Client: The target is a carrier domain-containing protein from Pseudomonas, possibly just one domain of it, and the binder is a nanobody.

Target sequence: MLEDTLKADITADYTAWIEEALENPVAQDENFLDVGGNSMIALELNKRLRKKYDIEVSIEKLFNKSIADAINHSLNQ

Starting nanobody: QVQLVETGGGLVQPGGSLRLSCTASGFTSRGGIRTWYRQAPGKQRELVAVISSNGEYTNYTDSVRGRFTISRDNTKNMVYLQMNSLKPEDTAVYYCNVIGSESWGQGTQVTVSS

Structure prediction before any mutation:
Amino acid sequence: MLEDTLKADITADYTAWIEEALENPVAQDENFLDVGGNSMIALELNKRLRKKYDIEVSIEKLFNKSIADAINHSLNQ
Amino acid sequence: QVQLVETGGGLVQPGGSLRLSCTASGFTSRGGIRTWYRQAPGKQRELVAVISSNGEYTNYTDSVRGRFTISRDNTKNMVYLQMNSLKPEDTAVYYCNVIGSESWGQGTQVTVSS
């Protein structure tokens, strides 16, 4: 349904932005640090998320959970 | 306390148009995706359309895509739903909200009938 589509759209953009920054493919079930992410990239991703979607991802969740779980957390308030 | 008030509903014939408005009462949150939902008798409330605060992201449920348009005017703190080519299955109470909120207004009734 549209709720699922909204989450999918956010997740697709977010993973594409990570892939752009790291120049490598990334899956949403991977952890951001494991794929080579760092705090500088995380802050830039949050600037993009705020601009396009009015959300941000907890950096703590991003570092400790899968990318998908971190995004899901941000959508549940 | 923020309350969102829906207006603009009414009775229209199939093929007609209506424009719904969402007015903030009190002070509003700055963040969050704004939404329109609808609830037909005997059905669950369904998300119909979403818009981000800067308007750059919009999306719709498949049954209304191409017929409904969500928009916003941030200078007036308004969110709108333009409904064209209305069908009897669009008959419902329409609610605006912010994604993730569990507080609901009274809604505005839309009835599409010949």
């Amino acid at each position: 349904m549209l709720e699922d589509t909204l989450k999918a759209d956010i997740t697709a953009d977010y993973t594409a932005w990570i892939e752009e920054a790291l120049e490598n493919p990334v899956a949403q079930d991977e952890n951001f640090l494991d794929v080579g992410g760092n705090s500088m990239i995380a802050l830039e991703l949050n600037k993009r998320l705020r601009k396009k979607y009015d959300i941000e991802v907890s950096i703590e969740k991003l570092f400790n959970k899968s990318i998908a779980d971190a995004i899901n957390h941000s959508l549940n308030q | 306390q923020v309350q969102l008030v829906e207006t603009g509903g009414g009775l229209v014939q199939p093929g007609g148009s209506l424009r719904l408005s969402c007015t903030a009462s009190g002070f509003t949150s700055r963040g969050g995706i704004r939404t329109w939902y609808r609830q037909a008798p005997g059905k669950q409330r369904e998300l119909v359309a979403v818009i981000s605060s800067n308007g750059e992201y919009t999306n719709y449920t498949d049954s209304v895509r191409g017929r409904f348009t969500i928009s916003r005017d941030n200078t007036k703190n308004m969110v709108y739903l333009q409904m064209n080519s209305l069908k009897p299955e669009d008959t419902a109470v329409y609610y605006c909200n912010v994604i993730g909120s569990e507080s609901w207004g009274q809604g505005t009734q839309v009835t599409v009938s010949s």

What does the site look like?

Consultant: It is mostly helical. Target residues L2, E3, L6 and D9 lie on one helix, and K51, K52 and Y53 end another, followed by D54 in a loop. Numbering is sequential along each chain, not an antibody scheme. Every structure and binding effect here is computed, not measured.

Client: Assume S52K/N54R goes into the nanobody's CDR2. Is binding predicted to drop?

Consultant: Yes, sharply. Binder S52 and N54 originally hydrogen-bond to the backbone of target K52 and K51, respectively. The variant has no reliable pose. Long positive side chains may sit badly beside those lysines, though neither substitution is isolated.

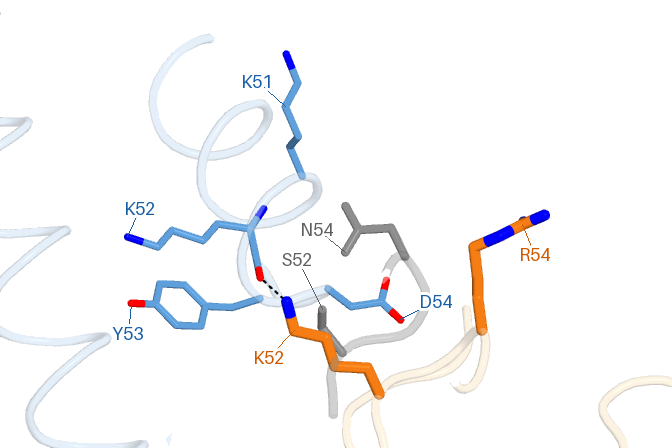
S52K/N54R near target K51, K52, Y53 and D54, with old side chains gray, new ones orange and target residues blue. Throughout, dashed lines are the polar contacts of just the one model drawn; a bond that most other predictions lack is treated as absent in the text.

Client: Would Y57F be worth keeping for binding?

Consultant: No, predicted binding declines. Binder Y57, in CDR2, rests against target L6, D9 and Y53 and hydrogen-bonds to D9. Phenylalanine lacks the hydroxyl and yields no dependable pose, suggesting that this bond matters.

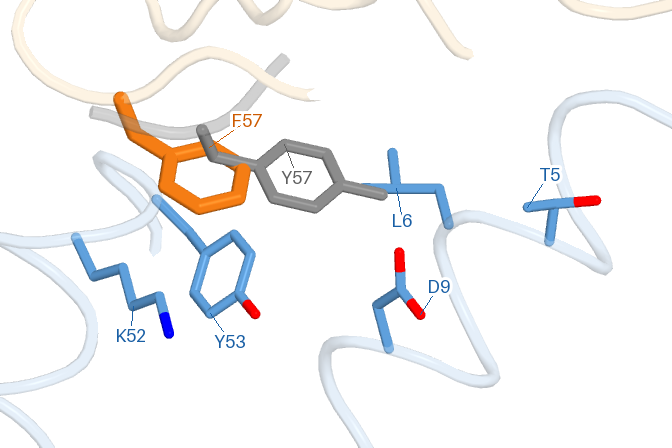
Y57F with target L6, D9 and Y53.

Client: How would you describe the impact of S52F?

Consultant: Strongly negative, in the prediction. The binder cannot be placed with confidence. A bulky ring probably cannot fit where serine reaches the target's K52 backbone, and it cannot replace that hydrogen bond.

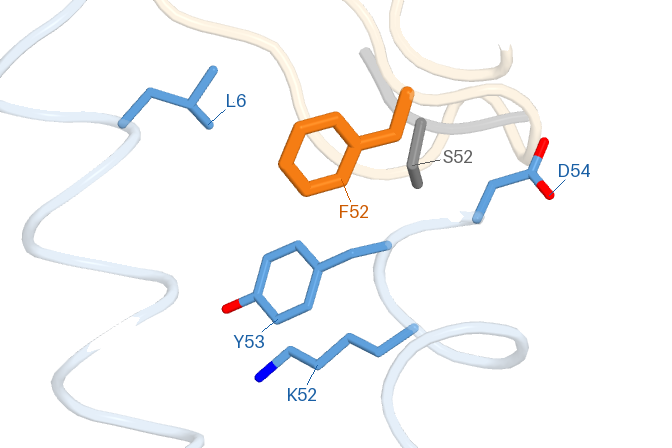
S52F with target L6, K52, Y53 and D54.

Client: Is G32F/S53R something I'd regret ordering?

Consultant: Probably; predicted binding gets worse. Binder G32, in CDR1, grazes target D54, while binder S53, in CDR2, hydrogen-bonds to it through both backbone and side chain. No convincing pose emerges. Either larger residue could disturb that arrangement.

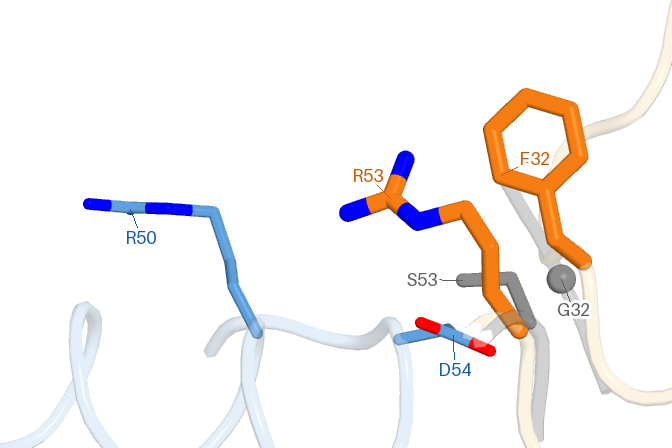
G32F/S53R with target R50 and D54.

Client: Does G32A reduce affinity?

Consultant: Yes, it is predicted to. Adding a methyl group leaves the pose uncertain, which glycine's faint contact with target D54 does not explain. The starting design remains the running best.

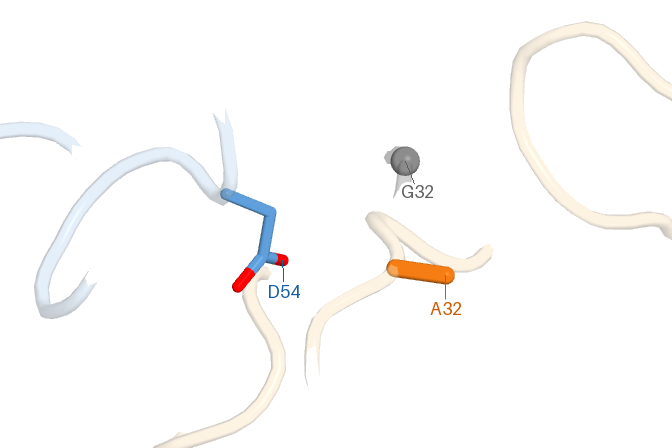
G32A beside target D54.

Client: Assume I99Y is introduced in CDR3. Is binding predicted to drop?

Consultant: No, it is predicted to rise, making this the running best. Binder I99 leans on target L6. Tyrosine keeps that contact and also touches and hydrogen-bonds to target E3, while binder G32 gains a backbone bond to target D54. A ring with a polar tip plausibly suits this mixed surface.

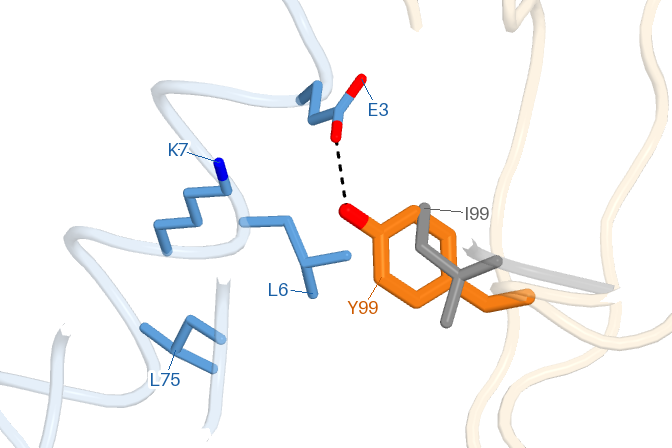
I99Y with target E3, L6, K7 and L75.

Client: If N54T/G100R is added, is it worth keeping?

Consultant: Yes, predicted binding improves, and both carry forward. Binder T54 preserves asparagine's bond to the target K51 backbone. In CDR3, where G100 has no stable contact, arginine hydrogen-bonds to the backbone of target L75 and Q77 and lies against N76. Binder E56 gains a salt bridge to target K51, while G32's new bond disappears. Arginine's reach may help, but the pair shares the credit.

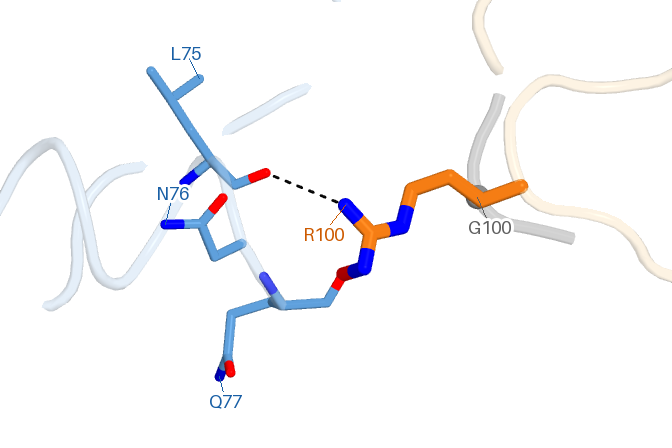
G100R with target L75, N76 and Q77.

Client: What is the impact of S53I?

Consultant: Most likely very negative. Serine's bonds to target D54 vanish, and isoleucine merely brushes target R50, K51 and K52. The binder also loses E56's salt bridge and Y99's bond to target E3, though R100 gains one to the target S74 backbone. A branched hydrocarbon seems a poor partner for aspartate.

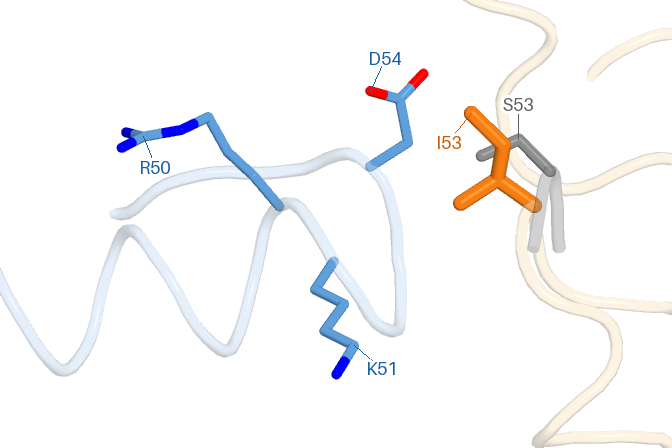
S53I with target R50, K51 and D54.

Client: Would I regret ordering E56L/N59A?

Consultant: Probably; predicted binding is much worse, with no trustworthy pose. In CDR2, binder E56 pairs with target K51, and N59 touches target L2 and hydrogen-bonds to D9. Neither replacement can make those polar interactions, but their individual costs are unknown.

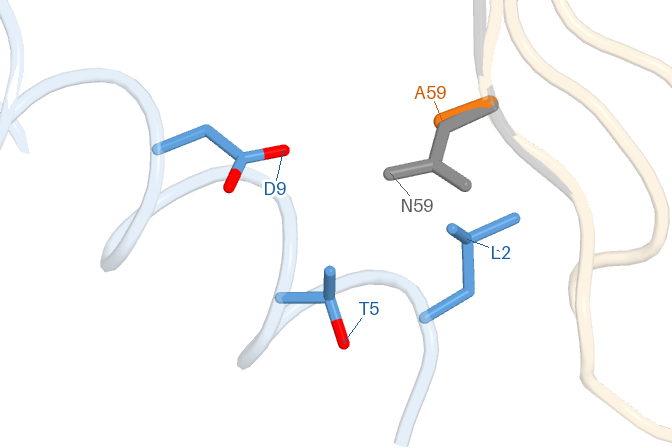
N59A, with the variant laid onto the earlier design's pose, near target L2, T5 and D9.

Client: Does I33M, in CDR1, reduce affinity?

Consultant: No, it raises predicted affinity and joins the running best. Like isoleucine, methionine nestles against target L6 and Y53, and its backbone now hydrogen-bonds to target D54. Its flexibility may let the loop settle closer. Binder Y99 loses contact with target E3, so that interaction appears dispensable.

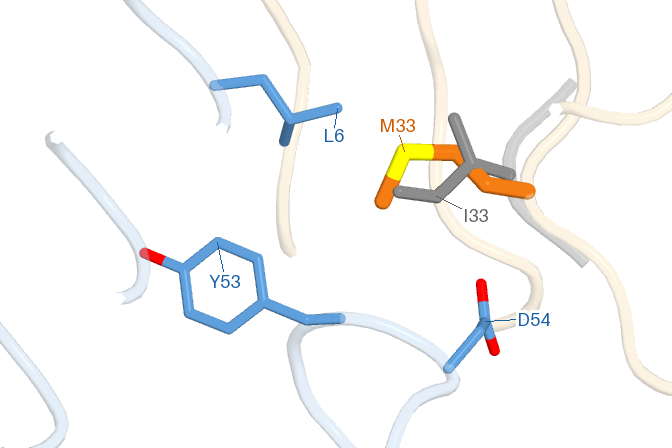
I33M with target L6, Y53 and D54.

Client: Assume E102S is introduced. Is binding predicted to drop?

Consultant: No, it is predicted to stay about level. Neither residue at this CDR3 position keeps contact with the target, and the running best retains E102.

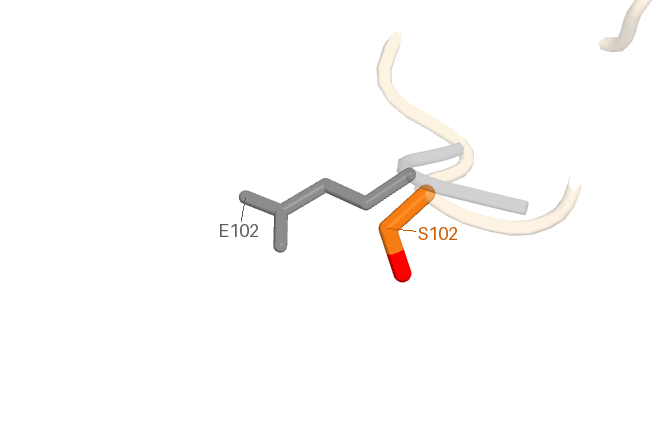
E102S, with no target residue close enough to draw.

Client: Would G32D/S52T/S53A be worth adopting?

Consultant: No, predicted binding declines steeply. Binder D32, like glycine, only grazes target D54. Binder T52 touches target K52 and Y53 but lacks serine's hydrogen bond, and binder A53 keeps just the backbone bond to target D54. Binder T54 and E56 also lose their polar links to target K51. The CDR2 network seems to loosen, though no single substitution can be blamed.

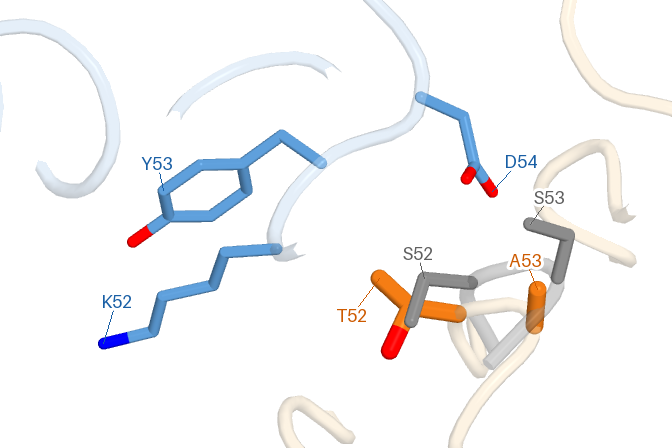
S52T/S53A with target K52, Y53 and D54.

Client: How would you describe the impact of G32S?

Consultant: Negligible, most likely. Serine skims target D54 just as glycine does, and the running best is unchanged.

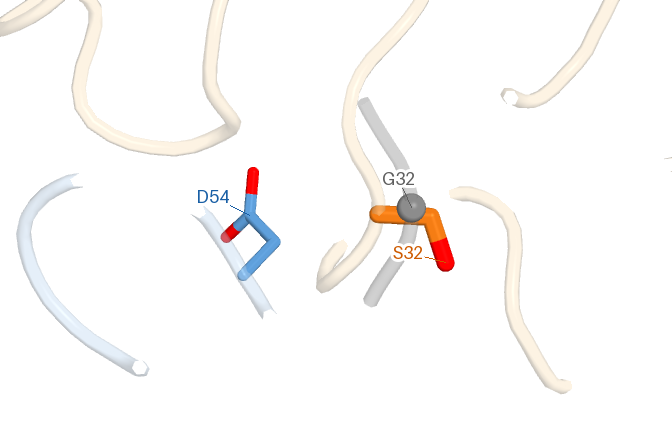
G32S beside target D54.

Client: Is G31K/G32S/G55E something I'd regret ordering?

Consultant: No, predicted binding improves, and all three carry forward. The contacts don't explain why: binder positions 31 and 32 in CDR1 still hardly reach target D54, and position 55 in CDR2 remains without steady contact. Replacing glycines might stiffen the loops. Since G32S alone is neutral, the gain presumably involves one or both of the others.

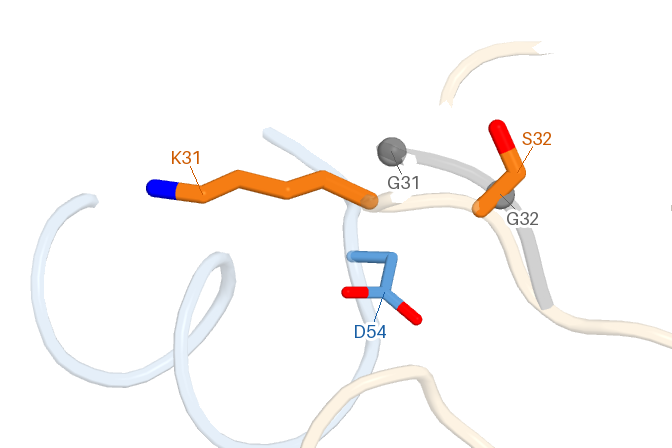
G31K/G32S beside target D54.

Client: Does K31H/Y57T reduce affinity?

Consultant: Yes, predicted affinity falls greatly. Binder H31 stays as peripheral as lysine. Binder T57 touches target Y53 and bonds to the K52 backbone, but gives up tyrosine's contacts with target L6 and D9. Binder N59 also loses its bond to target D9, and M33 its packing against target D54. Threonine is probably too short, consistent with Y57F, although K31H may contribute.

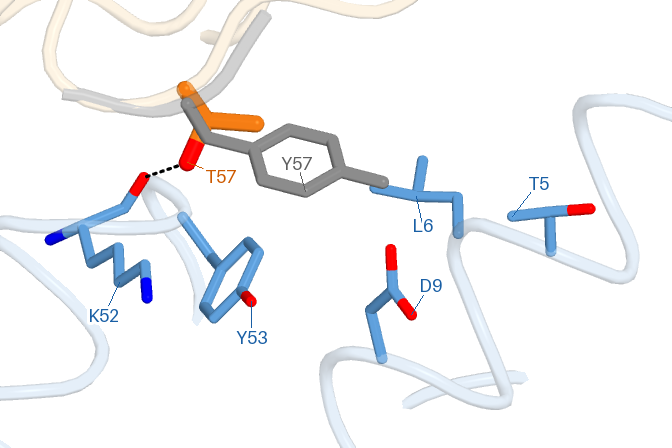
Y57T with target L6, D9, K52 and Y53.

Client: Assume R30S is introduced in CDR1. Is binding predicted to drop?

Consultant: No, it is predicted to hold roughly steady. Neither side chain makes lasting contact with the target, and R30 stays.

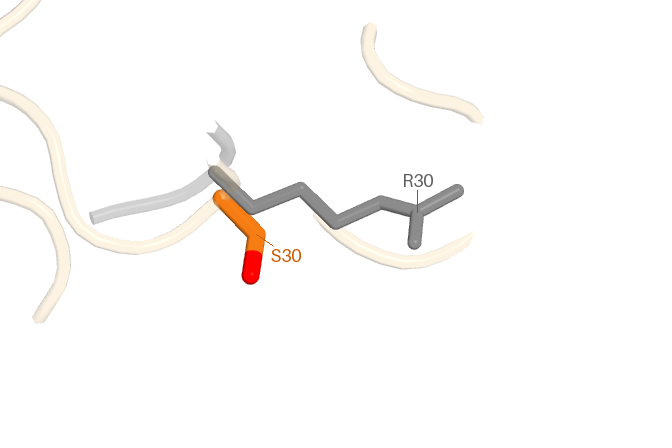
R30S, with no target residue near enough to draw.

Client: Which candidate is best overall?

Consultant: The one carrying G31K/G32S/I33M/N54T/G55E/I99Y/G100R. It has a confidently modelled interface and far better predicted binding than the start.

Final nanobody: QVQLVETGGGLVQPGGSLRLSCTASGFTSRKSMRTWYRQAPGKQRELVAVISSTEEYTNYTDSVRGRFTISRDNTKNMVYLQMNSLKPEDTAVYYCNVYRSESWGQGTQVTVSS

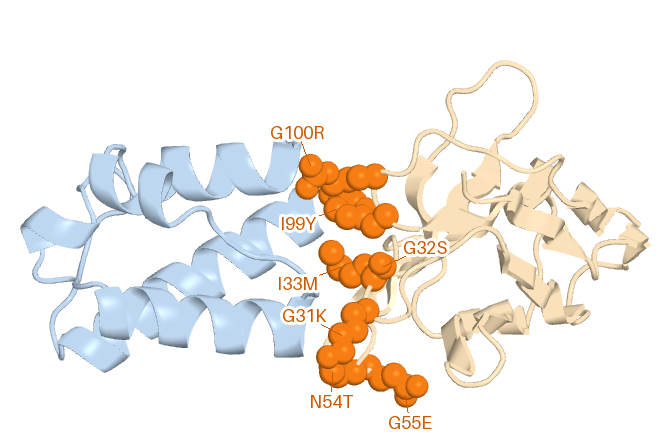
The final complex, with target pale blue, binder pale orange and side chains that differ from the start as orange spheres.

Client: So what does this target want from a binder?

Consultant: The predictions favor a hydrophobic center with well-placed polar partners around it. Binder M33, Y57 and Y99 cover target L6, while framework L47 meets target L2 and E3. Binder Y57 and N59 supply hydrogen bonds to target D9.

Small hydroxyl side chains suit binder positions 52 to 54: serine for the target K52 backbone, serine for target D54, and threonine for the target K51 backbone. Binder E56 offers target K51 an opposite charge, and R100's long polar side chain reaches target S74, N76 and Q77.

The predictions argue against bulk at binder positions 52 and 53, losing the tyrosine hydroxyl at 57, and removing the polar groups at 56 and 59 together. Binder positions 30 and 102 appear indifferent to serine.